Scientist: The target is Transcription regulator PadR N-terminal domain-containing protein: MEKSLRERLVKSHLDLIVLWLLKTKPRWGYEINIEIRERFKVYLSAGTLYPLLHSLEDKRYLEGVWESEKGRGRRIYRITPEGELFLSAGEKASQELLRKLSSNSEQT

The starting nanobody, numbered sequentially, is: EVQLVESGGGLVQPGRSLTLSCAASGFTGRFLVVGWYRQAPGKQRELVAAIIDKRPEYADSVKGRFTISRDNAKNSIYLQMNSLRPEDTALYYCAAGPIDGDLEYWGQGTQVTVSS

All structures and changes in binding are computed predictions, unconfirmed by measurement.

What happens with proline in place of Ile52 in the binder's CDR2 and glutamate in place of Asp102 in CDR3?

Colleague: That design underperforms the start in silico and cannot be placed reliably. Ile52 lies against target Tyr50, Trp66 and Arg75, while Asp102 only grazes the surface. Proline may cost that packing or distort the loop.

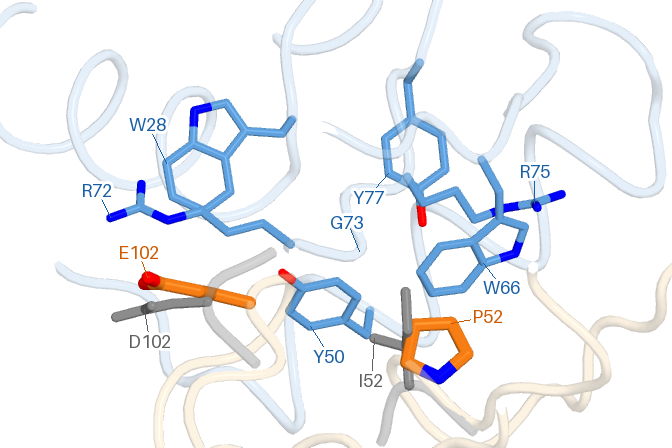
Binder Pro52 and Glu102 overlaid on the earlier pose near target Tyr50 and Trp28, with old side chains gray, new ones orange and target residues blue. Only one of the repeated predictions is pictured each time, with dashes for its possible hydrogen bonds; the text follows the consensus of the predictions, so the two can differ.

Scientist: What about valine in place of Leu32 in CDR1, isoleucine in place of Arg55, tryptophan in place of Glu57 and lysine in place of Asp100?

Colleague: It underperforms badly in silico, with no dependable pose. Binder Arg55 and Glu57 form salt bridges with target Asp58 and Arg75 respectively, Leu32 meets target Tyr50, and Asp100 hydrogen-bonds to that tyrosine. Disturbing so much together probably hurts.

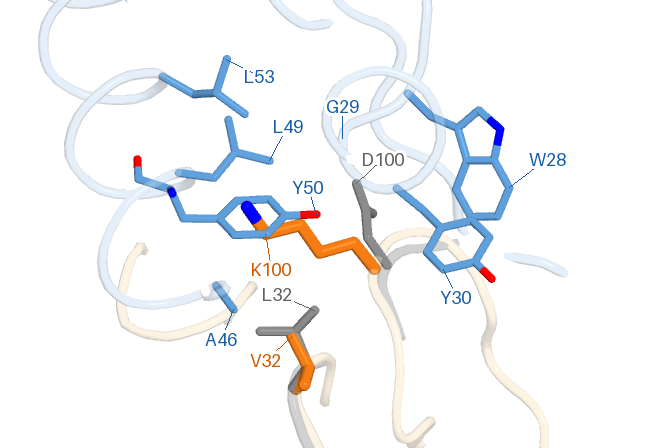
Binder Lys100 and Val32 overlaid on the earlier pose near target Trp28 and Tyr50.

Scientist: And asparagine in place of Ile52, serine in place of Arg55, glutamate in place of Gly101 and asparagine in place of Leu103?

Colleague: In silico it greatly underperforms, and its placement is uncertain. Polar asparagines may be poor substitutes where Ile52 meets the target's aromatic rings and Leu103 covers target Gly73. Serine also cannot reproduce Arg55's salt bridge.

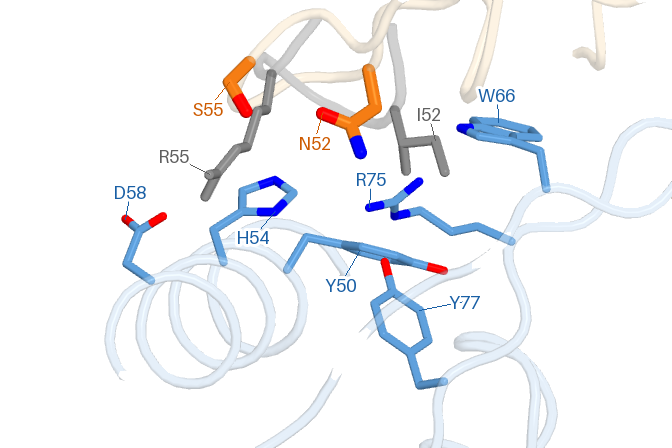
Binder Asn52 and Ser55 overlaid on the earlier pose near target Tyr50, His54 and Asp58.

Scientist: How about serine in place of Asp53, alanine in place of Gly101, glutamine in place of Asp102 and aspartate in place of Leu103?

Colleague: This underperforms in silico. Gln102 gains packing with target Trp28 and Tyr30, but Ser53 only brushes target Tyr50, and Ala101 and Asp103 hold no lasting contact. Binder Asp100 also loses its hydrogen bonds, so the losses seem to outweigh the gain.

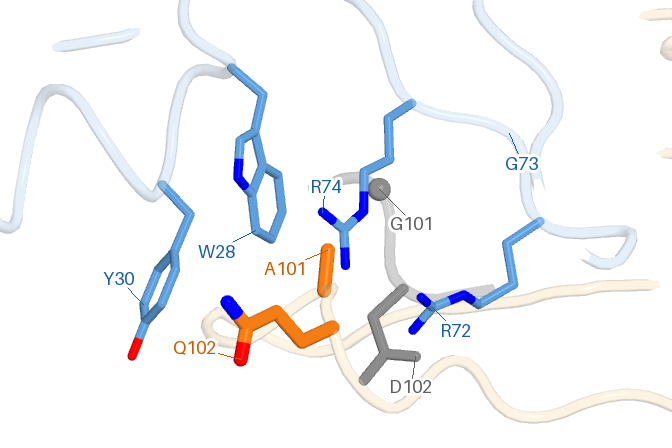
Binder Gln102 and Ala101 with target Trp28, Tyr30 and Gly73.

Scientist: Suppose CDR3 has glutamate in place of Ile99 and phenylalanine in place of Leu103?

Colleague: It roughly matches the baseline in silico and is not kept. Phe103 reaches target Trp66 as well as Gly73, while position 99 lets go of target Tyr30. Binder Asp100 picks up that ring but loses its hydrogen bonds. These shifts may cancel.

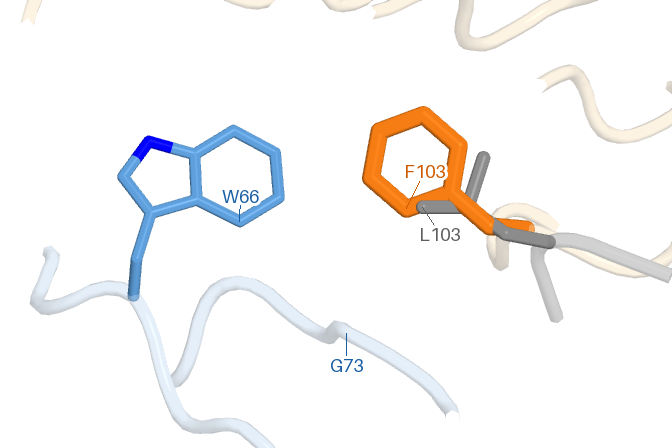
Binder Phe103 with target Trp66 and Gly73.

Scientist: What comes of lysine in place of Ile52, tryptophan in place of Glu57 and asparagine in place of Gly101?

Colleague: The design underperforms by a wide margin in silico, without a trustworthy pose. Lysine would bring positive charge toward target Arg75 just as tryptophan removes that arginine's acidic partner, a plausible cause.

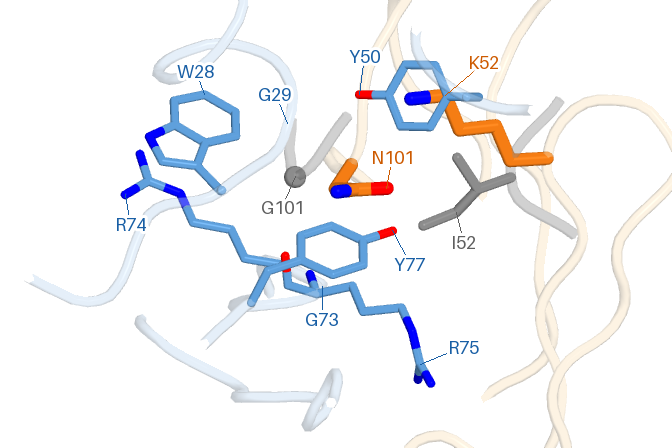
Binder Asn101 and Lys52 overlaid on the earlier pose near target Trp28, Tyr50 and Arg75.

Scientist: And isoleucine in place of Val33 in CDR1, with leucine in place of Ile52, tyrosine in place of Asp53 and tyrosine in place of Arg55 in CDR2?

Colleague: This outperforms the start in silico, and all four mutations enter the baseline. Where Asp53 meets only target Tyr50, Tyr53 covers the helical patch of Ala46, Gly47, Tyr50 and Pro51. Tyr55 gives up the arginine's salt bridge and hydrogen bond but lies on target Pro51 and His54. Ile33 settles against target Trp66 and Gly73, while Leu52 keeps Tyr50 and Arg75 but leaves Trp66.

Elsewhere, binder Asp102 gains a salt bridge to target Arg74, and Asp100 trades its hydrogen bonds for contact with target Tyr30. Broad rings plausibly suit the helix's small residues, though no mutation is isolated.

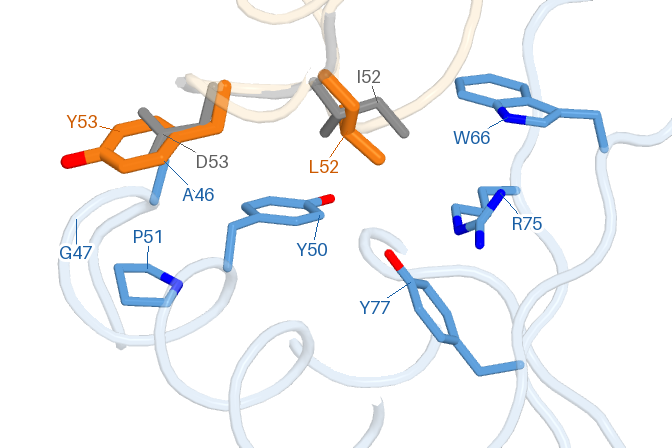
Binder Leu52 and Tyr53 with target Ala46, Gly47, Tyr50, Pro51 and Arg75.

Scientist: From there, what about glutamate in place of Ala50, glycine in place of Asp100 and asparagine in place of Asp102?

Colleague: It heavily underperforms in silico, and the binding geometry is unresolved. Glutamate would put charge where CDR2's small Ala50 meets target Trp66. Glycine removes the side chain touching target Tyr30, and neutral asparagine cannot keep the salt bridges to target Arg72 and Arg74.

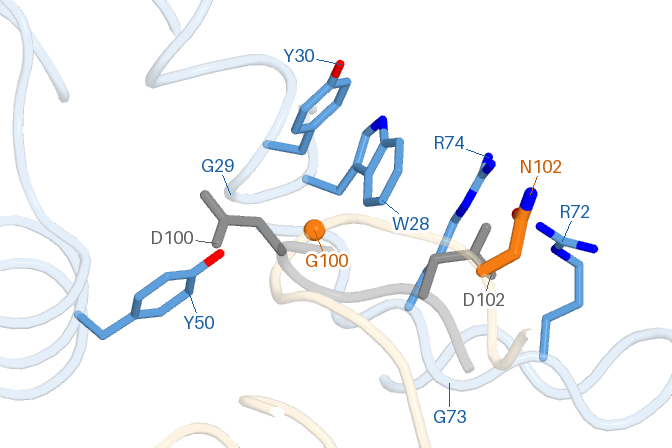
Binder Asn102 and Gly100 overlaid on the earlier pose near target Tyr30, Arg72 and Arg74.

Scientist: Then threonine in place of Tyr53, valine in place of Tyr55 and tyrosine in place of Asp100?

Colleague: In silico this underperforms severely, with no reliable arrangement. Short, branched side chains probably cannot span the target's helical surface from Ala46 to His54 as the two tyrosines do. Binder Tyr100's part is unclear.

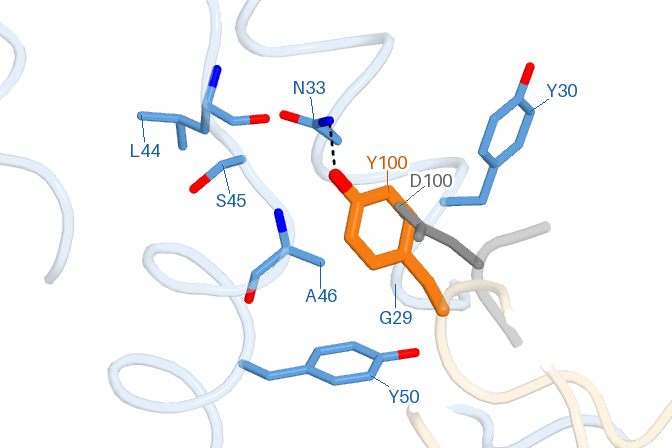
Binder Tyr100 with target Gly29, Tyr30 and Tyr50.

Scientist: What of isoleucine in place of Leu52, aspartate in place of Tyr53, arginine in place of Tyr55 and glutamate in place of Asp102?

Colleague: That underperforms the baseline in silico. The restored CDR2 regains its contact with target Trp66 and its salt bridge to Asp58, but Asp53 merely skims the helix and Glu102 hardly reaches target Arg72. The recovered contacts apparently do not repay those losses.

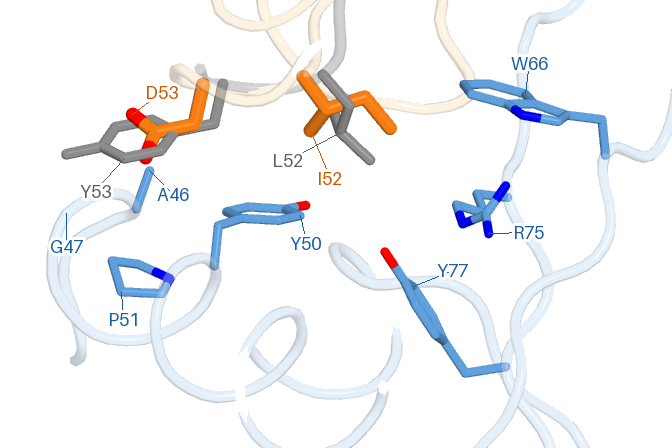
Binder Ile52 and Asp53 with target Tyr50, Pro51 and Trp66.

Scientist: How do tyrosine in place of Leu32, isoleucine in place of Ala50, phenylalanine in place of Ile99 and glutamine in place of Gly101 fare?

Colleague: Together they underperform sharply in silico. Position 32 shifts from target Tyr50 to Ala46, and binder Asp100 loses target Tyr30. Yet Ile50 retains target Trp66, Phe99 stays peripheral, and Gln101 adds packing and a hydrogen bond to target Arg75's backbone. The contacts do not explain so large a drop.

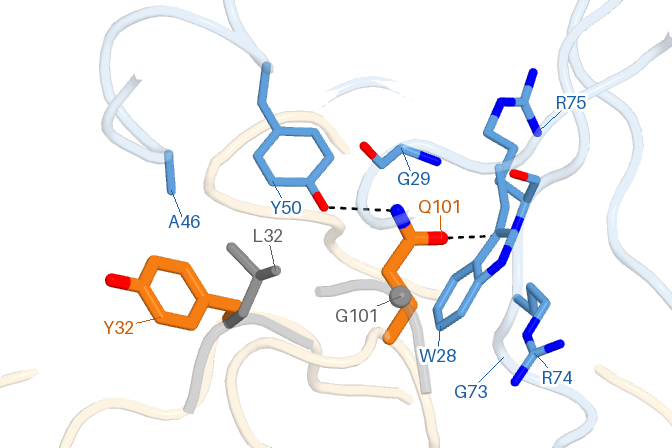
Binder Gln101 and Tyr32 with target Trp28, Ala46, Tyr50 and Arg75.

Scientist: And glycine in place of Tyr53 with glutamate in place of Asp102?

Colleague: The pair greatly underperforms in silico. Gly53 keeps none of the tyrosine's helix contacts, whereas Glu102 rests on target Trp28, Arg72 and Arg74, with a salt bridge only to Arg72. The missing ring seems the likelier cause.

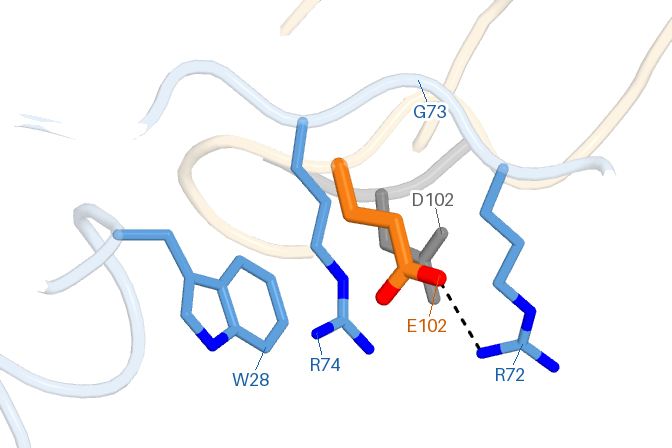
Binder Glu102 with target Trp28, Arg72 and Arg74.

Scientist: What about phenylalanine in place of both Tyr53 and Tyr55, aspartate in place of Glu57 and proline in place of Leu103?

Colleague: It underperforms drastically in silico and yields no convincing pose. The rings remain, but their hydroxyls may matter. Equally, shorter aspartate might miss target Arg75, or proline might bend CDR3 away from target Gly73.

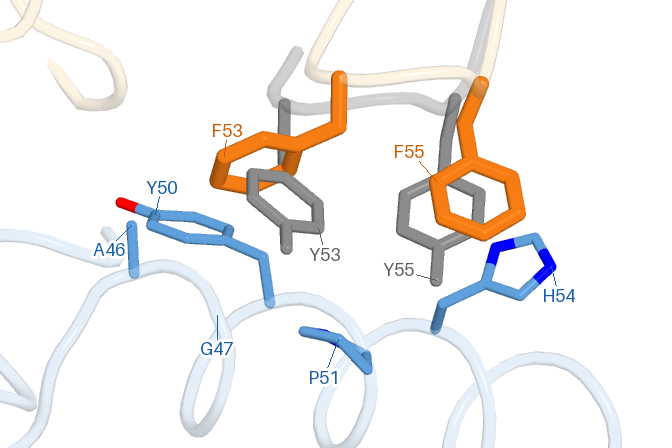
Binder Phe53 and Phe55 overlaid on the earlier pose near target Tyr50, Pro51 and His54.

Scientist: Suppose we take asparagine in place of Ile33 and valine in place of both Asp102 and Leu103?

Colleague: In silico, it underperforms. Asn33 exchanges its packing for a hydrogen bond to target Gly73's backbone. Val102 keeps target Trp28 without the salt bridges, Val103 makes only glancing contact, and binder Leu32 leaves target Tyr50. One hydrogen bond seems too little compensation.

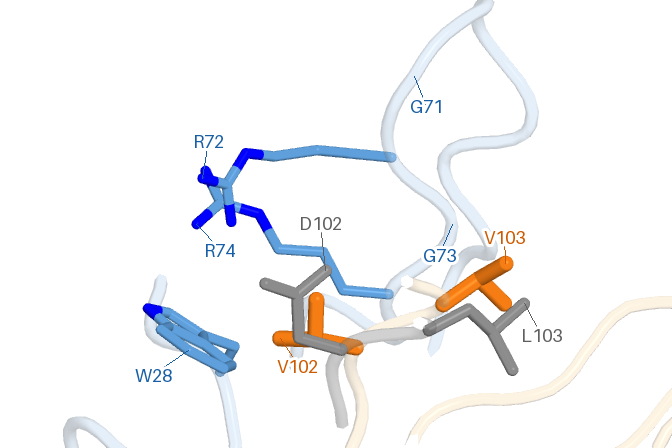
Binder Val102 and Val103 with target Trp28, Arg72 and Gly73.

Scientist: And valine in place of Leu32, phenylalanine in place of Leu52, valine in place of Glu57 and tryptophan in place of Leu103?

Colleague: This design underperforms by a large amount in silico, leaving its position in doubt. Val57 cannot pair with target Arg75, and the bulky rings may crowd sites where leucines fit against target Tyr50 and Gly73.

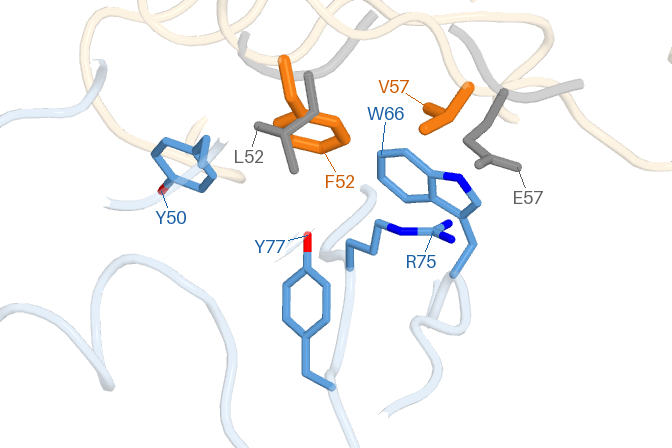
Binder Phe52 and Val57 with target Tyr50, Trp66 and Arg75.

Scientist: How about arginine in place of Leu52, aspartate in place of Tyr53, leucine in place of Glu57 and threonine in place of Asp100?

Colleague: It underperforms steeply in silico, with no credible placement. Arg52 would approach target Arg75 without binder Glu57 to offset the charge, and the ring covering the target helix is gone. Both could contribute.

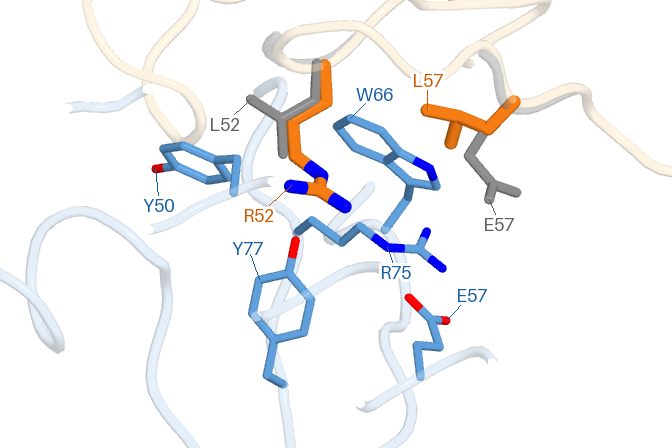
Binder Arg52 and Leu57 overlaid on the earlier pose near target Tyr50, Trp66 and Arg75.

Scientist: What happens with glutamate in place of Asp102 and methionine in place of Leu103?

Colleague: This pair outperforms the baseline in silico and is carried forward. Met103 still covers target Gly73, and its backbone now hydrogen-bonds to those of target Arg72 and Gly73. Glu102 lies along target Trp28, Arg72 and Arg74, keeping only the Arg72 salt bridge. Longer, flexible side chains may let the two loops fit together. Glu102 also appears in designs that underperform, so it guarantees nothing alone.

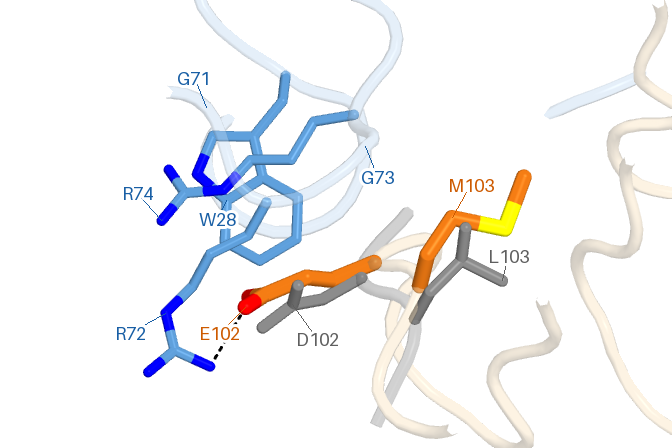
Binder Glu102 and Met103 with target Trp28, Arg72, Gly73 and Arg74.

Scientist: Then methionine in place of Leu32, tryptophan in place of Gly101, tyrosine in place of Glu102 and glutamine in place of Met103?

Colleague: The combination underperforms in silico. Met32 adds target Ala46, Trp101 meets target Trp28, Arg72 and Arg74, and binder Tyr37 gains a hydrogen bond. However, position 102's salt bridge and position 103's backbone hydrogen bonds disappear, and these may matter more.

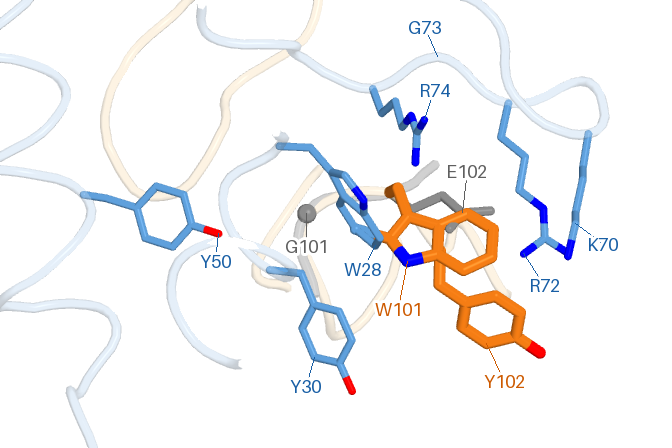
Binder Tyr102 and Trp101 with target Trp28, Arg72 and Arg74.

Scientist: And serine in place of Glu57, serine in place of Pro98 and glutamate in place of Ile99?

Colleague: In silico it outperforms the baseline, and all three are kept. Binder Glu57 pairs with target Arg75 but sits near the target's own Glu57. Serine removes that like-charge encounter and hydrogen-bonds to target Trp66 and Arg75. Other designs lacking this charge fare poorly, so serine's small size and polarity may count too. CDR3 positions 98 and 99 have no persistent contact before or after, though they could influence loop shape.

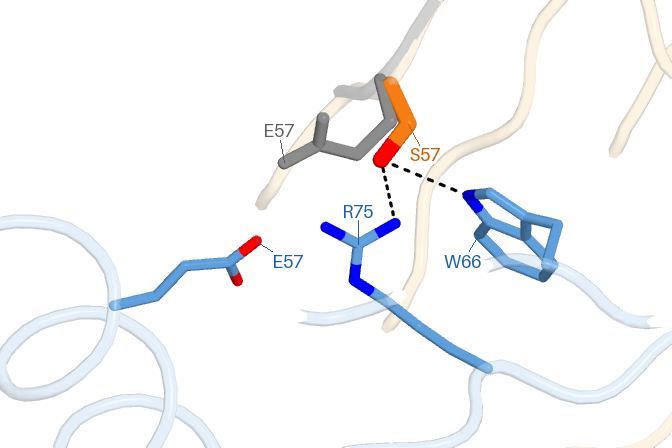
Binder Ser57 with target Glu57, Trp66 and Arg75.

Scientist: Which design is best overall?

Colleague: That one, which far outperforms the start in silico and has a confidently predicted interface: EVQLVESGGGLVQPGRSLTLSCAASGFTGRFLIVGWYRQAPGKQRELVAAILYKYPSYADSVKGRFTISRDNAKNSIYLQMNSLRPEDTALYYCAAGSEDGEMEYWGQGTQVTVSS

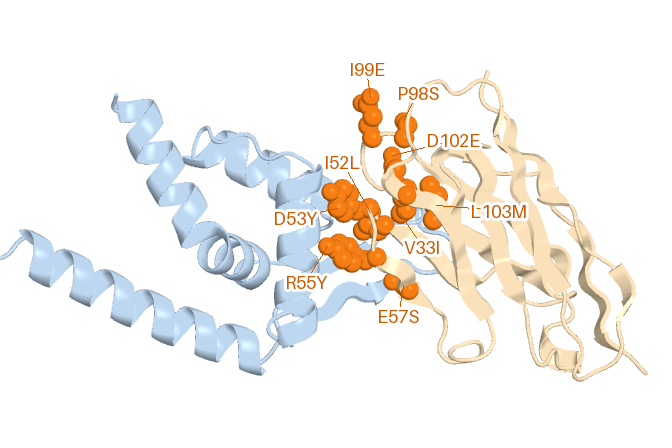
The whole final complex, with the target pale blue, the binder pale orange and side chains that differ from the start as orange spheres.

Scientist: So what does this target want from a binder?

Colleague: The predictions favor tyrosines at binder positions 53 and 55, spread over the target's helical Ala46, Gly47, Tyr50, Pro51 and His54. They favor modest aliphatic side chains nearby: binder Leu32 and Leu52 on target Tyr50, and Ile33, Ala50 and framework Leu47 on the target's strand residue Trp66. Binder position 57 suits a small hydrogen-bonding serine.

In CDR3, they favor Asp100 against target Trp28 and Tyr30, glycine at 101, an acid at 102 beside the target's loop arginines, and methionine at 103, its backbone bonded to target Gly73.

They disfavor shrinking the tyrosines, bringing positive charge near target Arg75, neutralizing position 102 and adding bulk merely to gain contact. Because the mutations come in groups, each of these preferences is an inference.